Designing a nanobody against RuvC

The target was RuvC from an unclassified Spirochaetota bacterium, a member of the nuclease family that resolves Holliday junctions in DNA. Every structure and every effect on binding described here came from computation rather than experiment.

Target sequence: MASNQKILGIDPGYDIVGWSILNDNFKVENYGVIKTSPGEEFDERLLSIHRGLNNIIEEFKPNCAAVEKVFFQKNVKTAIPVAKAVGVILLTLKLKGIVYTEYSPTEIKHSVTGYGRATKDQIYFMMKKLLKLDSIEGPDDAADALAIAICHQISGKNLSLK

Starting nanobody: QVQLVETGGGLVQAGGSLRLSCAASGSIFSTYLMGWFRQAPGKEREFVATISFTGINTYYADSVKGRFTISRDNGKNMVYLQMHSLKPEDTAIYYCAAGYGYNPRSESYYDYWGQGTQVTVSS

The two are predicted to dock like this:
Amino acid sequence: MASNQKILGIDPGYDIVGWSILNDNFKVENYGVIKTSPGEEFDERLLSIHRGLNNIIEEFKPNCAAVEKVFFQKNVKTAIPVAKAVGVILLTLKLKGIVYTEYSPTEIKHSVTGYGRATKDQIYFMMKKLLKLDSIEGPDDAADALAIAICHQISGKNLSLK
Amino acid sequence: QVQLVETGGGLVQAGGSLRLSCAASGSIFSTYLMGWFRQAPGKEREFVATISFTGINTYYADSVKGRFTISRDNGKNMVYLQMHSLKPEDTAIYYCAAGYGYNPRSESYYDYWGQGTQVTVSS
């Protein structure tokens, strides 16, 4: 009766949030996205993110999370909605008692491929090998969330690409 | 790409029962929210029911609550809609849908749609 770690990987966003559920030994349980509708008011879109994340947590019961750090940009029109969505995501994790770790894009790339400047194709190639999958279906945001969860599993096992 | 094929539609008397099936292609069927929508002649397509990834959560339109049951079998890539106590107003084309989003009542959260199956409930 060993407790298994189940990682919720999150690719933050406002229009689309990527999520993944990764079990020990790089075993993918599920992954997908939360989409918000451009026709809804800003606060209703944030509520959709909160509700979607709550439902994922309740269904899969992860015990930790890995979240990609959002890098602040000078373009406030694109940065501010994403920053507010990140706030909702982190609050939701806190309300559900899920401890999270944030990772930079460079950390994620390095963990998966050994290169901090890896291309998306290089990342996806290594992910398929690590996950033992022929393909990773779905939107890019869902695949990115898988990469984030992989990064956390590697970091939690003290694996190093040095 | 996901392909969805509905079966099980037909003509039924009011008060009767019918079970719709939706077969889905794809190795990642369990990664989708699955839903049923319907469109009556001259009306907009409306939400009927949805079921979450593992089936633990279900959602129903008020007009079908207590009469319809949605279920899924991820091992067979199947979604079902069991309909009881059918009424003439349930007459519609019924569509199976698959999506990634988590607003289960909105058709904009479903990316893949079947061609539909006709259900006709006679008086």

Residues are numbered sequentially along each chain, not by an antibody scheme. The target's site comprised strands bearing Trp19 and Asn30 to Lys35, a helical face from Ser48 to Phe60, and a loop from Glu137 to Pro139. Each variant was built on the current lead, initially the starting nanobody.

The first variant, S27D, replaced a CDR1 serine that grazed target Glu137. With this mutation, binding was predicted to weaken. No reliable complex emerged, but placing one carboxylate near another may have caused repulsion.

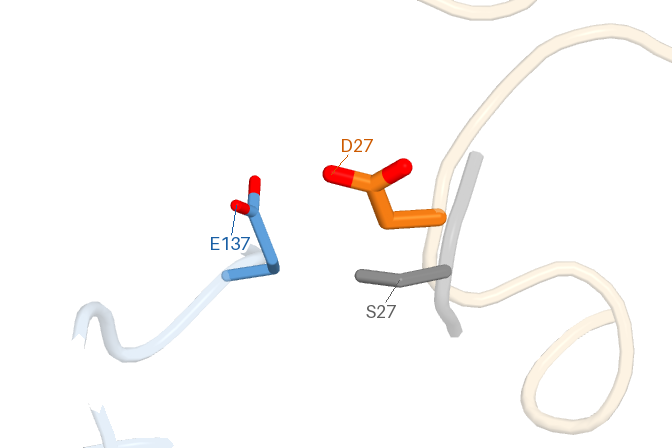
S27D is shown beside target Glu137, with the old side chain gray, the new one orange and target residues blue. In every panel, a dashed line is a polar contact in that particular model; the discussion ignores those that don't recur across predictions.

G55F+N57W changed two CDR2 residues lying at the fringe of target Glu59. Predicted engagement with the target faded. The variant could not be placed with confidence; perhaps one or both aromatic rings crowded the helix.

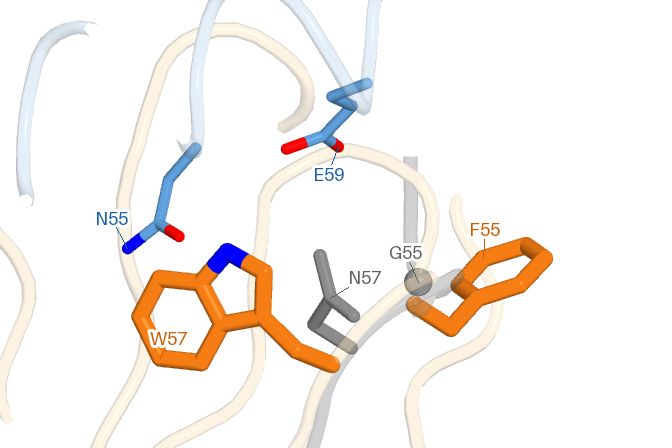
G55F+N57W is shown with target Asn55 and Glu59.

S108G removed a CDR3 side chain that brushed target Ser37. The nanobody became neither a tighter nor a weaker binder in the model, and the mutation was not kept. Gly108 made no lasting contact, suggesting that the serine had contributed little.

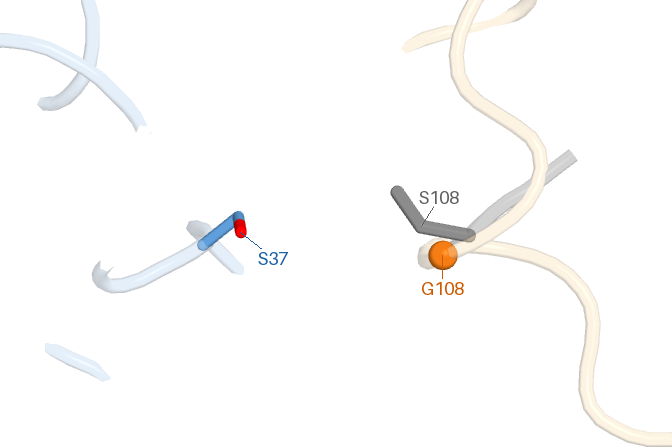
S108G is shown with target Ser37.

S30L+F53R altered Ser30 in CDR1, whose backbone hydrogen-bonded to target Asn30, and Phe53 in CDR2, which lay against target Trp19, Glu59 and Phe60 and bonded to Glu59 through its backbone. This variant underperformed the current lead in predicted binding. Its placement was uncertain. A charge beside the target's aromatic rings may have been costly, although the leucine could also have been responsible.

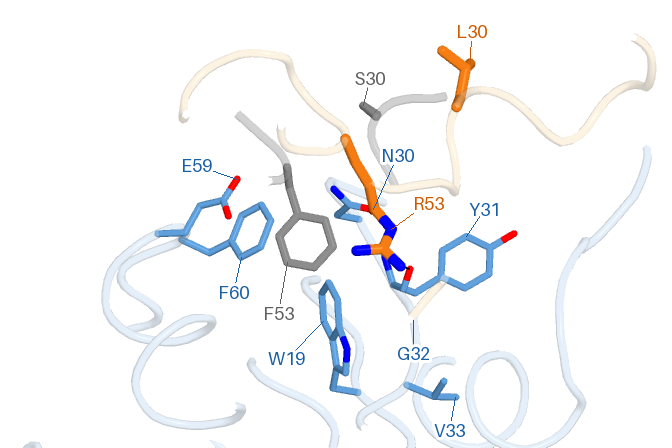
S30L+F53R is shown with target Trp19, Asn30, Glu59 and Phe60.

In I56V+Y102R+D111E, the original Ile56 in CDR2 had touched target Glu59, while in CDR3 Tyr102 had rested on target Gly52 and Asn55 and Asp111 had formed a salt bridge with target Lys35. Once these mutations were made, the modelled interaction was undermined. With three contacts altered and no dependable structure, the cause could not be assigned.

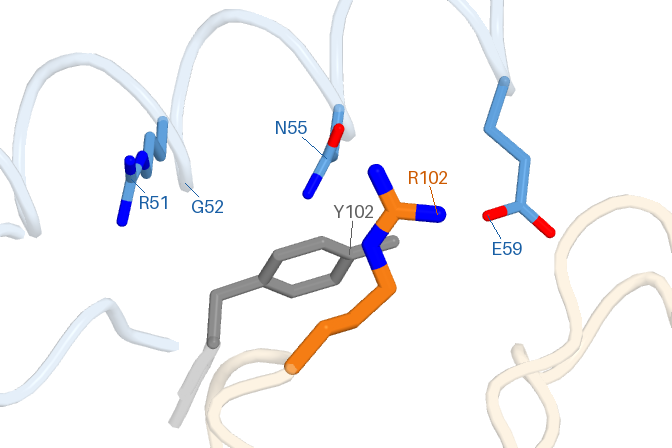
Y102R is overlaid on the earlier pose, near target Arg51, Gly52, Asn55 and Glu59.

G55N+Y59D changed CDR2 residues that only skimmed target Glu59 and Asn55, respectively. The variant was predicted to associate about as readily as the current lead and was set aside. Neither new residue held a contact, suggesting peripheral positions. Elsewhere, binder Phe53 reached target Ile56 and binder Tyr100 reached target Lys35, without net benefit.

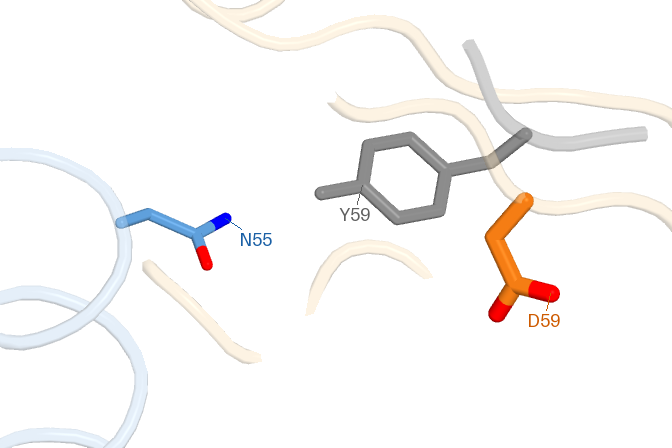
Y59D is shown with target Asn55.

I56F+Y100V enlarged the binder residue resting on target Glu59 and shrank the CDR3 tyrosine lying against target Val33 and Pro139. With both introduced, computed binding weakened. No clear binding mode was found. Valine may have been too short to span strand and loop, or phenylalanine too bulky beside the helix.

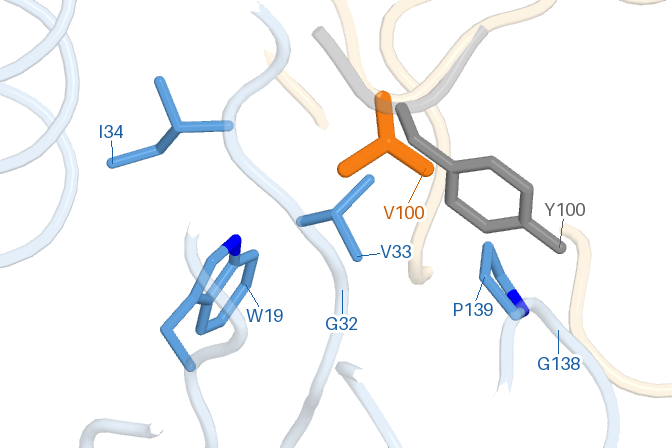
Y100V is overlaid on the earlier pose, near target Val33, Gly138 and Pro139.

I28H+G101N replaced a CDR1 isoleucine touching target Glu137 and a CDR3 glycine that scarcely reached target Val33 and Lys35. Predicted engagement intensified, and this variant became the current lead. His28 settled against target Tyr31, while Asn101 lay along target Lys35 and hydrogen-bonded to its backbone. Binder Tyr102 also gained a hydrogen bond to target Glu59. An amide suits exposed backbone groups, so Asn101 plausibly helped, though neither mutation was tested alone.

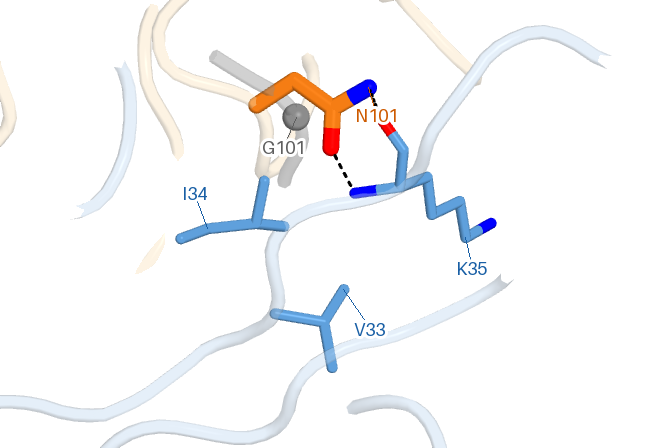
G101N is shown with target Val33, Ile34 and Lys35.

N101D+Y102W changed that asparagine at target Lys35, together with the tyrosine that touched target Gly52, Asn55 and Ile56 and bonded to Glu59. The nanobody became a far weaker binder in the prediction. It had no convincing placement. Aspartate lacks the amide's hydrogen-bond donor, and tryptophan is bulkier than tyrosine and lacks its hydroxyl, so either could have disrupted the fit.

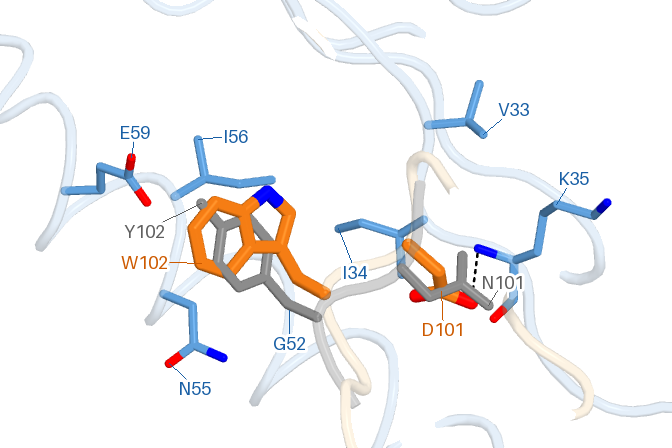
N101D+Y102W is shown with target Lys35, Gly52, Asn55, Ile56 and Glu59.

F53N+Y109S removed two rings: Phe53, against target Trp19, Glu59 and Phe60, and Tyr109 in CDR3, which touched target Lys35, Thr36, Ser37 and Glu40 and hydrogen-bonded to the last. The variant outperformed the current lead in predicted binding and replaced it. Asn53 hydrogen-bonded to target Asn30, nestled against Asn30 and Phe60, and kept the backbone bond to Glu59. Ser109 made no stable contact. Binder Tyr102 traded packing at target Gly52 for Glu59, and binder Asp111 lost its salt bridge. The new polar pairing may have outweighed these losses, but the two mutations' contributions were not separated.

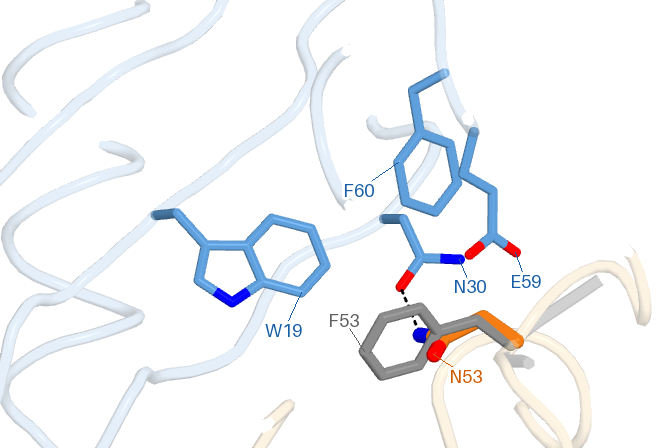
F53N is shown with target Trp19, Asn30, Glu59 and Phe60.

Y102W+N103H altered neighbouring CDR3 residues. Tyr102 had paired backbones with target Val33, touched Asn55 and Ile56 and bonded to Glu59, whereas Asn103 had only grazed target Lys35 and Ser48. The variant was predicted to associate far less readily than the current lead. No trustworthy structure resulted. Both variants containing Trp102 had fared badly, hinting at excess bulk, though each carried another mutation.

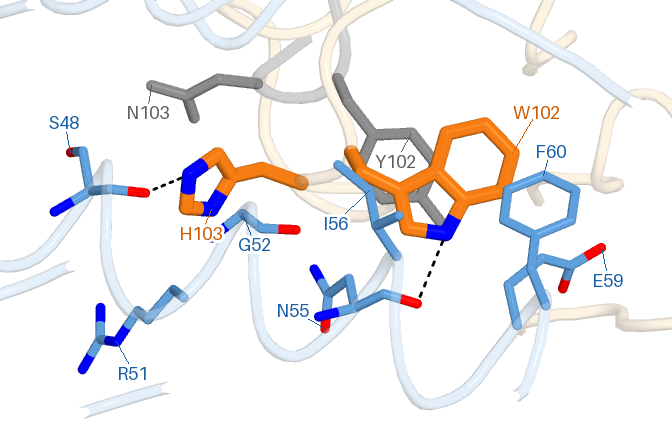
Y102W+N103H is shown with target Ser48, Asn55, Ile56 and Glu59.

N53T replaced only the asparagine that bonded to target Asn30 and touched Phe60. With threonine there, predicted binding weakened sharply. The complex was poorly defined, but the shorter, branched side chain probably could not reproduce the amide's reach and geometry.

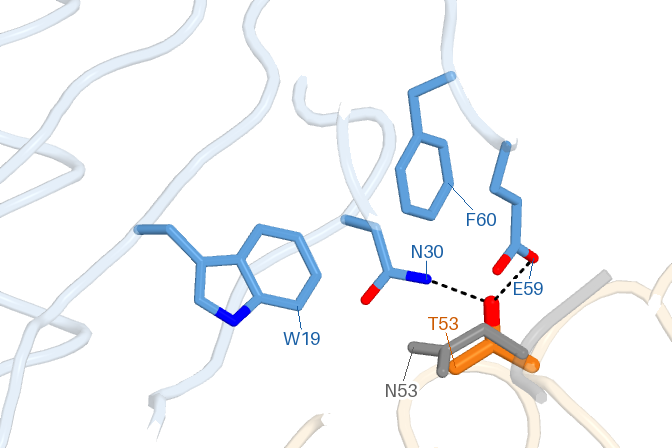
N53T is shown with target Trp19, Asn30, Glu59 and Phe60.

Y102R, now alone, exchanged the ring lying against target Asn55, Ile56 and Glu59 for a long, positive side chain. Computed engagement faded severely. No credible pose was obtained. Despite the nearby glutamate, a flexible charged group apparently suited this partly nonpolar surface poorly.

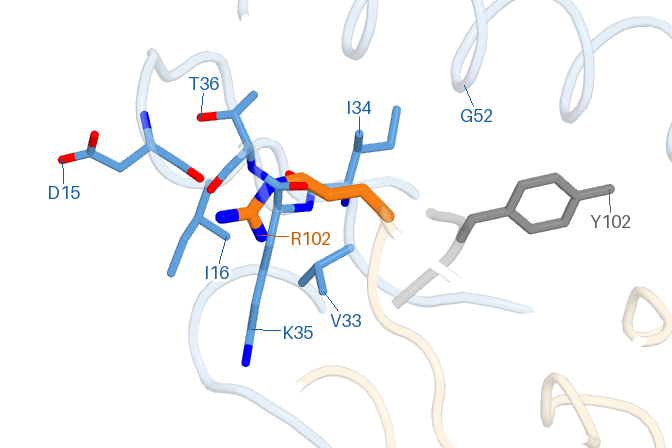
Y102R is overlaid on the earlier pose, near target Asp15, Ile16, Val33, Lys35 and Gly52.

Y102N put a small, neutral amide in place of the same helix-facing tyrosine. The nanobody became a tighter binder in the model, and the mutation was carried forward. Asn102 kept the backbone pairing with target Val33, touched target Trp19 and Ile56, and hydrogen-bonded to Trp19. That new partner seemingly more than compensated for the lost bond to Glu59.

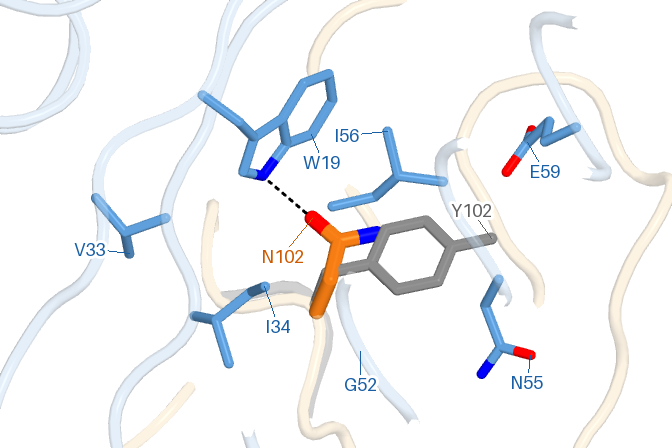
Y102N is shown with target Trp19, Val33, Ile56 and Glu59.

L33V+N102Y+P104A reverted the asparagine contacting target Trp19 and Ile56, and changed Leu33 in CDR1 and Pro104 in CDR3, neither of which consistently touched the target. The predicted interaction was strengthened, making this the current lead. Tyr102 recovered its helix contacts, while binder Val33 and Ala104 stayed out of steady contact. Binder Tyr100 gained packing against target Tyr31, but His28 lost a contact with target Glu137, Asn53 its backbone bond to target Glu59, and Tyr59 a bond to target Asn55. Since reversion alone would have restored an inferior design, L33V, P104A or both presumably helped. The contacts did not explain how; altered loop shape was one possibility.

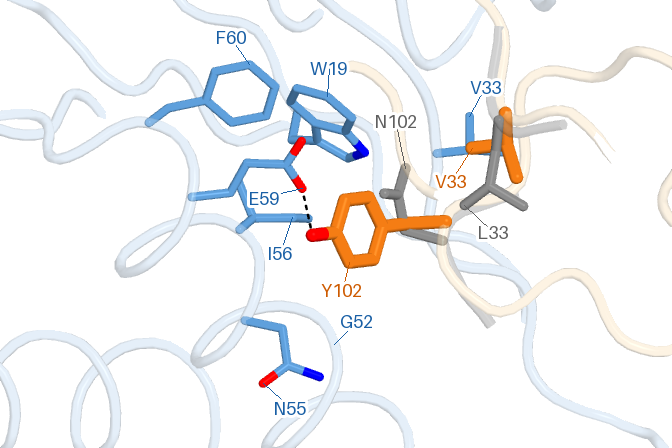
L33V and N102Y are shown with target Trp19, Val33, Asn55, Ile56 and Glu59.

N53F+N101K+R105T replaced the asparagines bonded to target Asn30 and Lys35, plus a CDR3 arginine with no persistent contact. The variant fell far short of the current lead in predicted binding and was dropped. Its pose was unresolved. Losing both amides was a plausible cause, though no single mutation could be blamed.

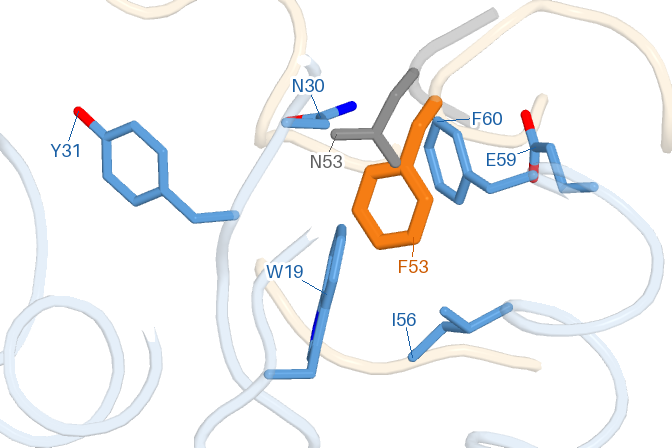
N53F is shown with target Trp19, Asn30, Glu59 and Phe60.

The best design overall carried I28H+L33V+F53N+G101N+P104A+Y109S. It was predicted to bind far better than the starting nanobody, with a confidently modelled interface.

Final sequence: QVQLVETGGGLVQAGGSLRLSCAASGSHFSTYVMGWFRQAPGKEREFVATISNTGINTYYADSVKGRFTISRDNGKNMVYLQMHSLKPEDTAIYYCAAGYNYNARSESSYDYWGQGTQVTVSS

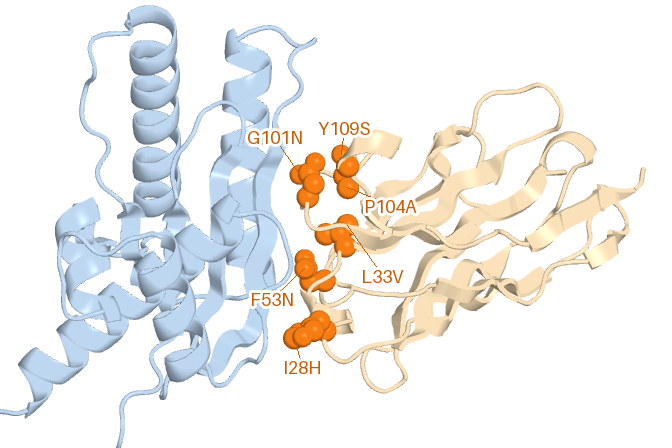
The final complex is shown with the target pale blue, the binder pale orange and the mutated side chains as orange spheres.

The predictions favored a CDR3 that paired with the target's strand and offered neutral hydrogen-bonding side chains. Binder Tyr100 and Tyr102 both paired backbones with target Val33, and Tyr100 also covered target Tyr31 and the Glu137 loop. Binder Asn101 bonded to the backbone of target Lys35, and Asn103 to target Ser48. Position 102 accepted tyrosine, reaching target Glu59, or asparagine, reaching target Trp19. In CDR2, the favored arrangement set Asn53 against target Asn30 and Phe60, with binder Ser52, Thr54 and Ile56 gathered around target Glu59. Valine at binder position 33 and alanine at 104 appeared useful as a pair, while the Tyr109 contacts and the Asp111 salt bridge seemed dispensable.

The predictions most clearly disfavored threonine at 53, arginine at 102 and, less severely, aspartate at 27. Combined mutations also cast doubt on tryptophan at 102, charges at 53 or 101, valine at 100, and aromatic bulk at binder positions 55 to 57.